A phenylalanine on a loop stands out at this site on the ATP-dependent DNA ligase from Paenibacillus, where several side chains of the starting nanobody gathered around its ring. Every structure and binding outcome here was computed, and nothing was measured.

Target, possibly a single domain: MKIKNFKTIDAIILGYRTEPQFGLVLGLHFKTVRYKPVGIVEFGFRVDDKRAFLEIAKQIQTRIDKKTYWIEPMLCCQIQYLERTDQHQLRTTIFKGFLFDKDPENCYWTY

Starting nanobody and first baseline: QVQLQESGGGVVGPGGSLRLACAFSGRTSIIDAAAWFRQTPGEERDFVAAIAIEVGEASYGDFVEGRFTITRDNAKNTVNLQMNFLKPEDTADYYCAAMRDLSPLSNYYYWGQGTQVTVSS

Predicted starting complex, target first:
Amino acid sequence: MKIKNFKTIDAIILGYRTEPQFGLVLGLHFKTVRYKPVGIVEFGFRVDDKRAFLEIAKQIQTRIDKKTYWIEPMLCCQIQYLERTDQHQLRTTIFKGFLFDKDPENCYWTY
Amino acid sequence: QVQLQESGGGVVGPGGSLRLACAFSGRTSIIDAAAWFRQTPGEERDFVAAIAIEVGEASYGDFVEGRFTITRDNAKNTVNLQMNFLKPEDTADYYCAAMRDLSPLSNYYYWGQGTQVTVSS
Repeated sequence: MKIKNFKTIDAIILGYRTEPQFGLVLGLHFKTVRYKPVGIVEFGFRVDDKRAFLEIAKQIQTRIDKKTYWIEPMLCCQIQYLERTDQHQLRTTIFKGFLFDKDPENCYWTY
Repeated sequence: QVQLQESGGGVVGPGGSLRLACAFSGRTSIIDAAAWFRQTPGEERDFVAAIAIEVGEASYGDFVEGRFTITRDNAKNTVNLQMNFLKPEDTADYYCAAMRDLSPLSNYYYWGQGTQVTVSS
């Protein structure tokens, strides 16, 4: 039996959604592709996290579609997740905090 | 396709304990994780705790400071929140949520109706 524990990774914030609930679109760098979406995180946010993020995000939005407000990928966050899929998704994601000092260039899909 | 029902809320004094329960019904086998959130009037929902349903691994908001414990009973399709050493600032509506992972940009979430916890001095 494989034991599954929450693991952590530092991810790039590519965008956010506010409906039906607040969530962040997460990105990572792969060997041949950069800023690839790998999940959305909707659990783990404190009210203060959302407010602080939205103050920054409105300053760096690049485009908006019906569901996603895309931003300049300048911000990182620490994410807990249960497992990774063969389609390069982070499953069962939980937000653990912003990483304001983390360089987005250093957020890689690592094993 | 999944329904959630919270129970166990009530009124307690400071330092008291309550045990909240969240009962899942419907297509419960599709749920990957469950969580508790809390909300006070005029505020958005605030994260309390989450649990991965299959393995029982838990994660907590930092304000919990070891006072709450989230557990699951897969045989009964329930997730529980044991709340100890309650403080007046813990007064809120507590909501159960469930999550189904689908793809990087496609998750489903299910919410209960909430149960009130009041910690009165």

That phenylalanine was the target's Phe43. Numbering runs sequentially along each chain, not by an antibody scheme, and all changes were in the nanobody.

## Mutant 1: S59L

What S59L did to predicted binding, relative to the baseline, was reduce it sharply. Ser59 in CDR2 had hydrogen-bonded to the target's Gln80 and Lys96 and rested against its Ile94. Leucine is larger and cannot make those bonds, and no reliable pose emerged.

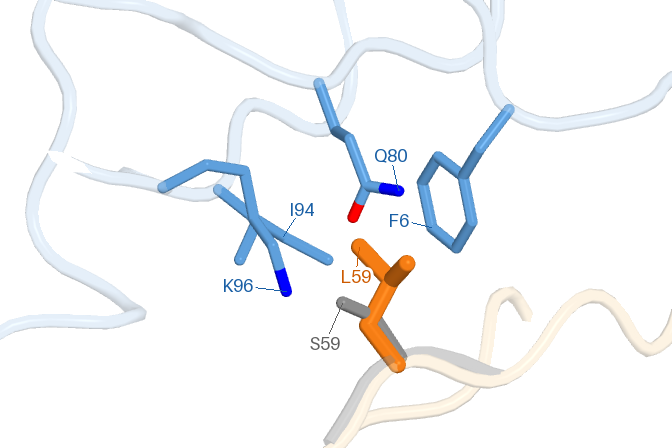
S59L overlaid on the earlier pose near Gln80, Ile94 and Lys96, with the old side chain gray, the new one orange and target residues blue. Each close-up shows one of several predicted models, with close polar atoms joined by dashes; the description keeps to bonds found in a majority of the models.

## Mutant 2: P104L and Y108Q

Under P104L and Y108Q, both in CDR3, predicted binding was better, and the pair entered the baseline. Pro104 had lain against the target's Gln89 and shared a backbone hydrogen bond with its Ile40, whereas leucine only grazed Gln89. Neither residue at 108 made lasting contact. The contacts did not explain the gain, and neither change could be credited alone.

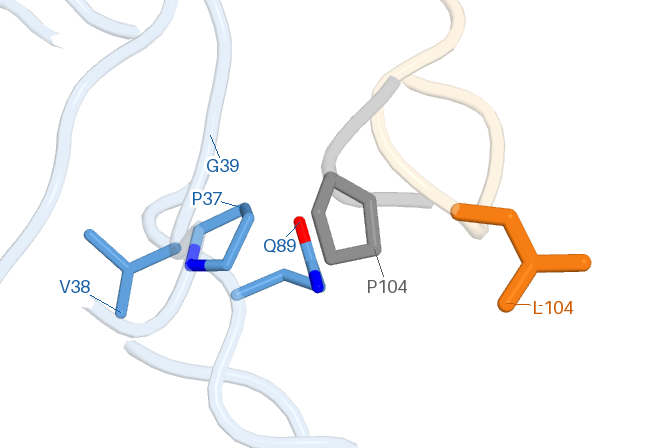
P104L beside the target's Pro37, Val38, Gly39 and Gln89.

## Mutant 3: L104G

For predicted binding, L104G was harmful. Glycine brushed the target's Gln89 much as leucine had, but the nanobody's Asp101 lost a hydrogen bond to the target's Thr92. Glycine's flexibility may have loosened the loop.

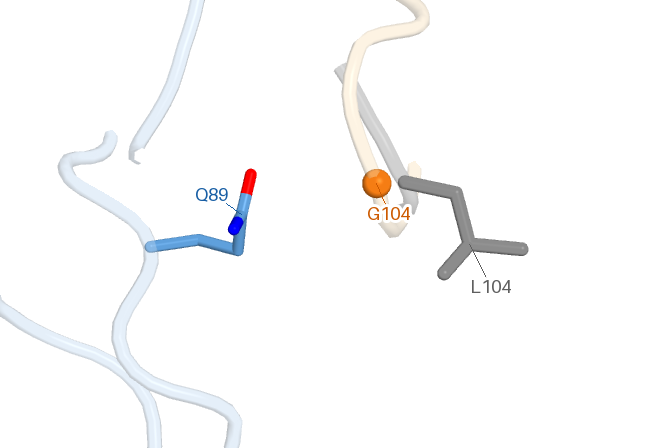
L104G beside the target's Gln89.

## Mutant 4: S59Y

The thing to know about S59Y is that it greatly weakened the modelled interaction, leaving no trustworthy pose. Tyrosine kept a hydroxyl, but on a long ring that probably could not reproduce serine's bonds to the target's Gln80 and Lys96.

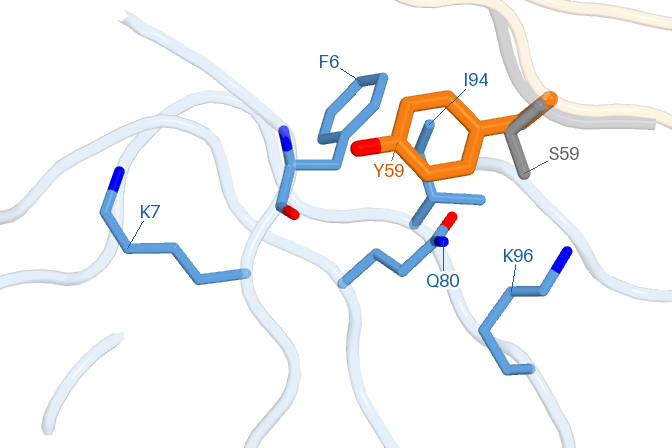
S59Y overlaid on the earlier pose near the target's Gln80, Ile94 and Lys96.

## Mutant 5: A34H

A34H cut predicted binding severely. Ala34 in CDR1 had only skimmed the target's Phe43, and histidine gave no dependable pose. With so little contact to lose, crowding within the nanobody was one possible cause.

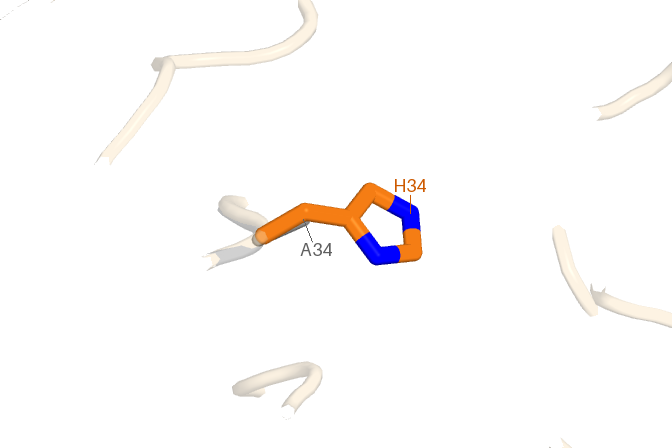
A34H, with no target residue close enough to draw.

## Mutant 6: L104V

Under L104V, computed binding was better, and valine joined the baseline. Where leucine had grazed the target's Gln89, valine nestled against Pro37, Val38 and Gln89 and restored the backbone bond to Ile40, although the nanobody's Leu105 left the target's Gly39. The compact, branched side chain seemed to fit this strand better.

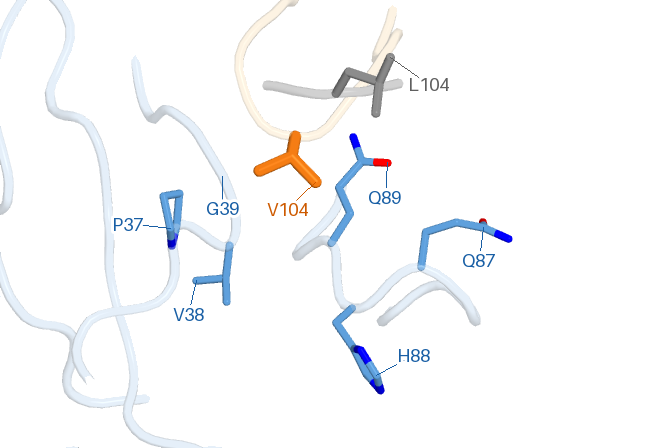
L104V beside the target's Pro37, Val38, Gly39 and Gln89.

## Mutant 7: Y109F

For predicted binding, Y109F was beneficial, and it was kept. This CDR3 ring still lay against the target's Gln21, Glu42 and Phe43, but tyrosine's hydrogen bond to Glu42 was gone. Perhaps that bond had not repaid the cost of stripping water from the polar groups.

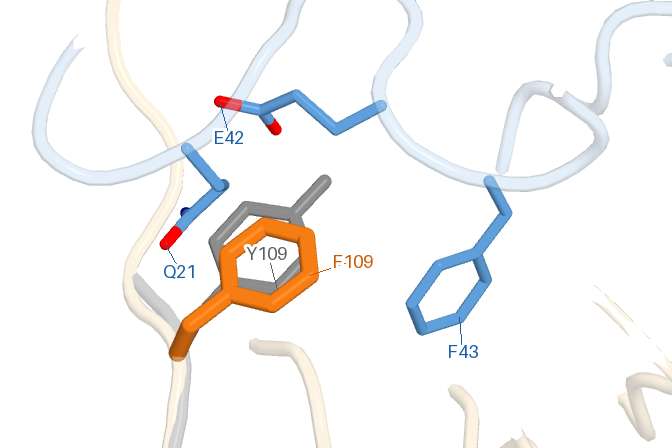
Y109F against the target's Gln21, Glu42 and Phe43.

## Mutant 8: A52T

A52T weakened the modelled interaction substantially. Ala52 in CDR2 had touched the target's Phe6 and Leu82, and threonine traded Leu82 for Thr92. Despite some new packing elsewhere, the nanobody's Phe47 left the target's Phe43, and its Tyr60 lost a backbone bond to the target's Lys96. The extra bulk may have displaced these neighbours.

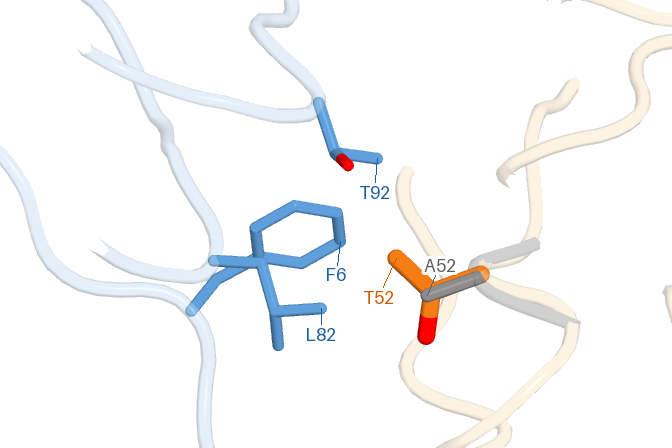
A52T among the target's Phe6, Leu82 and Thr92.

## Mutant 9: S103T

What S103T did to predicted binding was essentially nothing, so serine stayed. This CDR3 position hydrogen-bonded to the target's Gln89 through its backbone, which either residue could do.

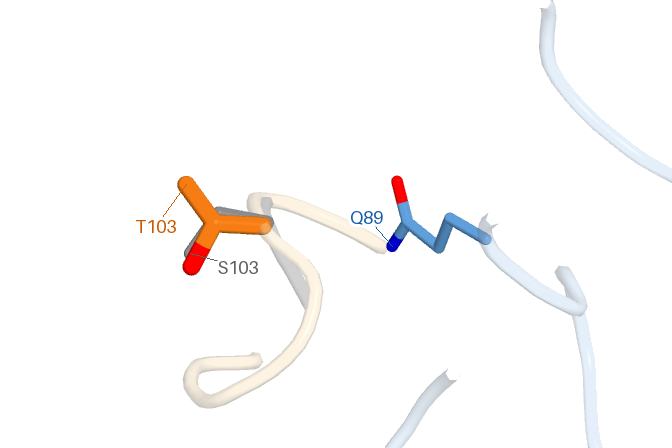
S103T beside the target's Gln89.

## Mutant 10: A35Y

Under A35Y, expected binding was far worse. Tyrosine met the target's Phe43, as this CDR1 alanine had, but the framework suffered. The nanobody's Glu43 lost its salt bridge to the target's Arg51, and its Asp46 lost packing against the target's Arg46 and a bond to the Val47 backbone. The large ring probably wedged the partners apart.

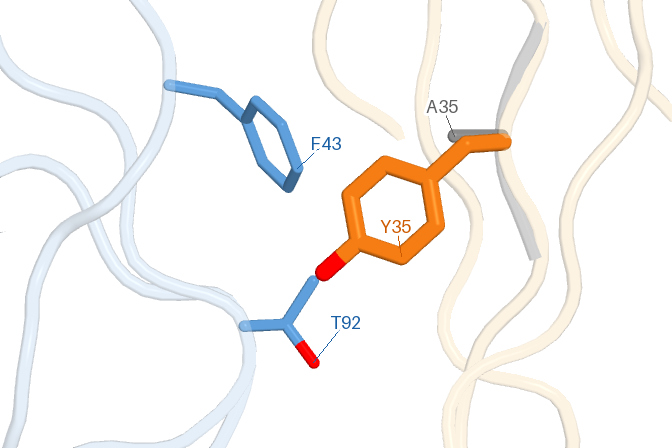
A35Y near the target's Phe43 and Thr92, with the old binder overlaid on the new pose.

## Mutant 11: L102I

For predicted binding, L102I was inconsequential, and it was not kept. Both isomers at this CDR3 position scarcely reached the target's Gln89. At the target's Ile40, the nanobody's Val104 lost its backbone bond while Leu105 gained packing.

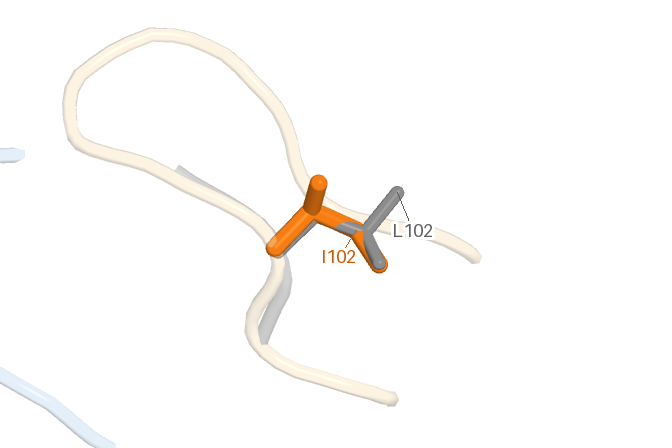
L102I, with no target residue close enough to draw.

## Mutant 12: D101E

The thing to know about D101E is that it strengthened the modelled interaction and became part of the baseline. Glutamate kept this CDR3 position's salt bridge to the target's Arg91 and hydrogen bonds to its Thr92. The nanobody's Leu105 gained packing against the target's Pro37 and Gly39, while Val104 and Asn107 lost bonds to the target's Ile40. The longer side chain may have let the loop settle more comfortably.

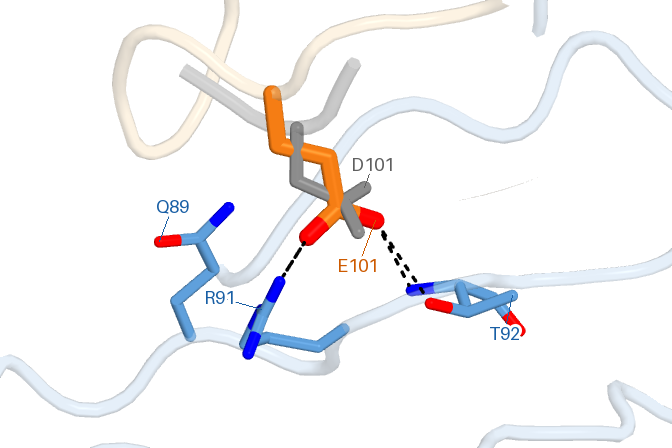
D101E beside the target's Gln89, Arg91 and Thr92.

## Mutant 13: A35F and S59K

Together, A35F and S59K reduced predicted binding drastically. The pose shifted, taking position 35 from the target's Phe43 to its Gln21. Lys59 abandoned serine's partners, the target's Gln80 and Lys96, for the area around Gln21, Glu42 and Phe43. Larger residues had already fared badly at each position, so either change could have been responsible.

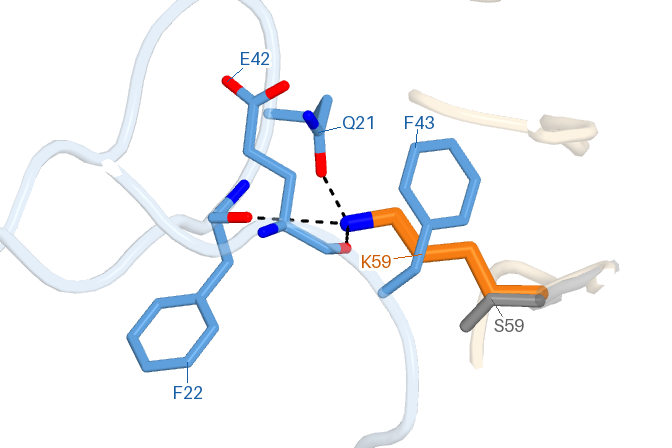
S59K near the target's Gln21, Phe22, Glu42 and Phe43, with the old binder overlaid on the new pose.

## Mutant 14: N107D

Under N107D, computed binding was much worse, with no credible pose. Asn107 in CDR3 had hydrogen-bonded to the target's Glu42. Aspartate replaced a donor with a negative charge, which probably repelled that glutamate.

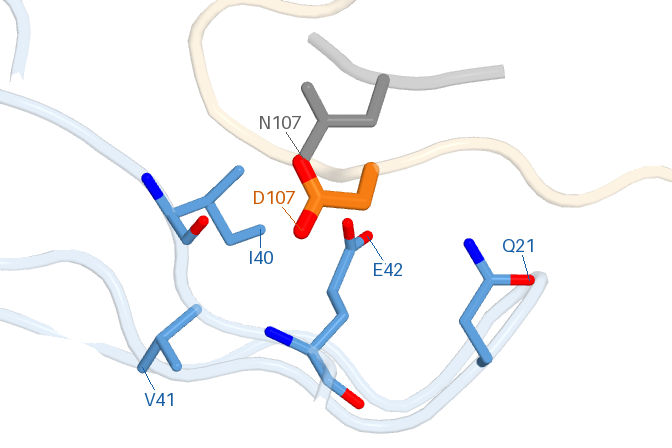
N107D overlaid on the earlier pose near the target's Gln21, Ile40 and Glu42.

## Mutant 15: V55Q

For predicted binding, V55Q made little difference, and valine remained. Both residues leaned on the target's Leu82, suggesting that this CDR2 position could tolerate a longer, polar side chain.

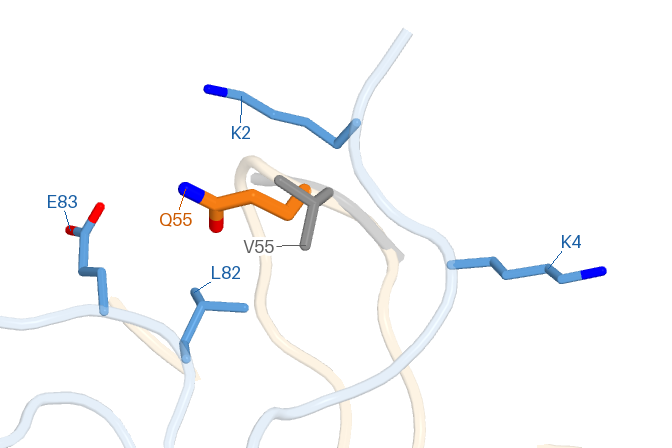
V55Q near the target's Lys2, Lys4 and Leu82.

## Mutant 16: F109Y

F109Y weakened the modelled interaction. The ring retained its packing on the target's Gln21, Glu42 and Phe43 and regained the hydrogen bond to Glu42. Phenylalanine was thus preferred in both directions, so an extra hydrogen bond was not automatically an advantage.

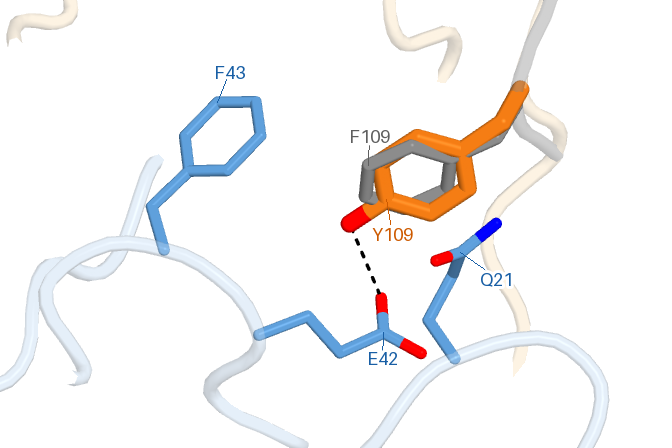
F109Y against the target's Gln21, Glu42 and Phe43.

## Mutant 17: A50S

What A50S did to predicted binding was reduce it. Serine, like this CDR2 alanine, touched the target's Phe43, but the nanobody's Glu57, Tyr60 and Glu101 lost polar links to the target's Lys2, Lys96 and Thr92, respectively. A hydroxyl may have been a poor match for this nonpolar spot.

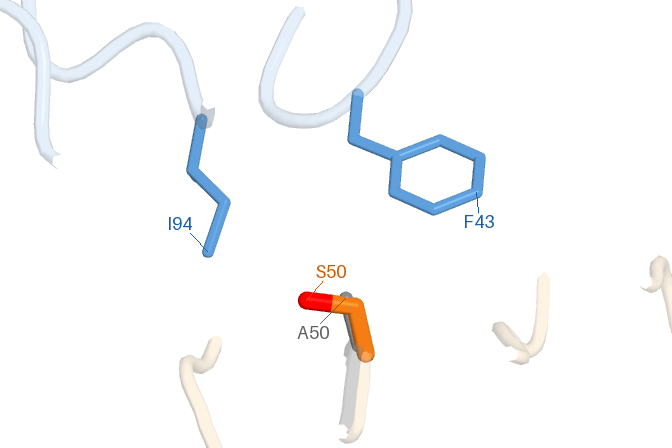
A50S beside the target's Phe43 and Ile94.

## Mutant 18: V104P

Under V104P, predicted binding was essentially unaffected, and valine stayed. Proline kept the contact with the target's Gln89 but not Val38. Both residues restrict the backbone more than leucine or glycine, which may have mattered more than that contact.

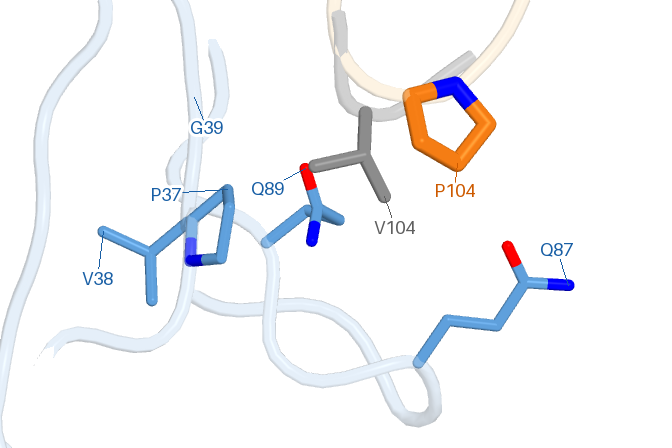
V104P beside the target's Pro37, Val38 and Gln89.

## Mutant 19: L105I

For computed binding, L105I was neutral, and leucine was retained. Isoleucine preserved this CDR3 position's backbone bond to the target's Arg17 and its packing on Val25 and Gly39. Losing touch with Pro37 apparently cost little.

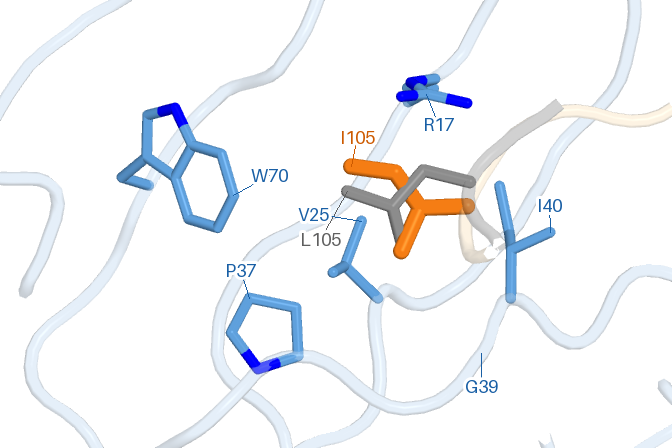
L105I among the target's Arg17, Val25, Pro37 and Gly39.

## What the target wants

The best design was mutant 12, carrying D101E, P104V, Y108Q and Y109F. It had a confidently modelled interface and far better predicted binding than the start.

Final nanobody: QVQLQESGGGVVGPGGSLRLACAFSGRTSIIDAAAWFRQTPGEERDFVAAIAIEVGEASYGDFVEGRFTITRDNAKNTVNLQMNFLKPEDTADYYCAAMRELSVLSNQFYWGQGTQVTVSS

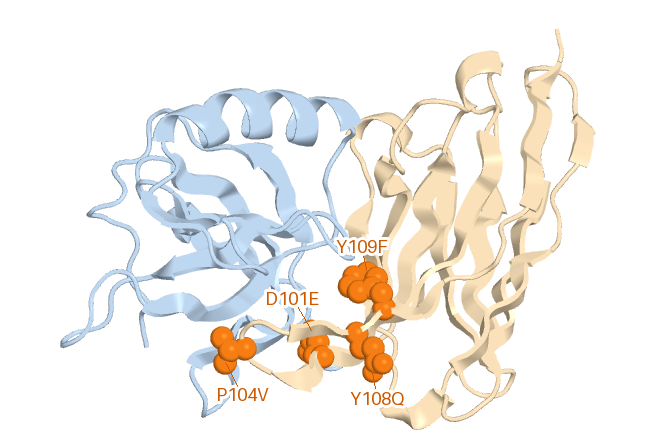
The final complex, with the target pale blue, the nanobody pale orange and side chains that differ from the start as orange spheres.

The predictions favored a snug, nonpolar surround for the target's Phe43, built from the nanobody's Ala35, Phe37, Phe47, Ala50, Met99 and Phe109. Framework residues Glu43, Glu44 and Asp46 paired with the target's Arg51, Lys50 and Arg46, though they were never varied.

Among the polar contacts, the predictions favored small Ser59 facing the target's Gln80 and Lys96, Glu101 reaching its Arg91 and Thr92, and neutral Asn107 beside its Glu42. Position 104 did well with valine or proline and 105 with leucine or isoleucine, while 55, 102 and 103 tolerated the changes tried. The things to avoid, by these predictions, were added bulk at 34, 35, 52 or 59, a hydroxyl at 50 or 109, glycine at 104 and a negative charge at 107.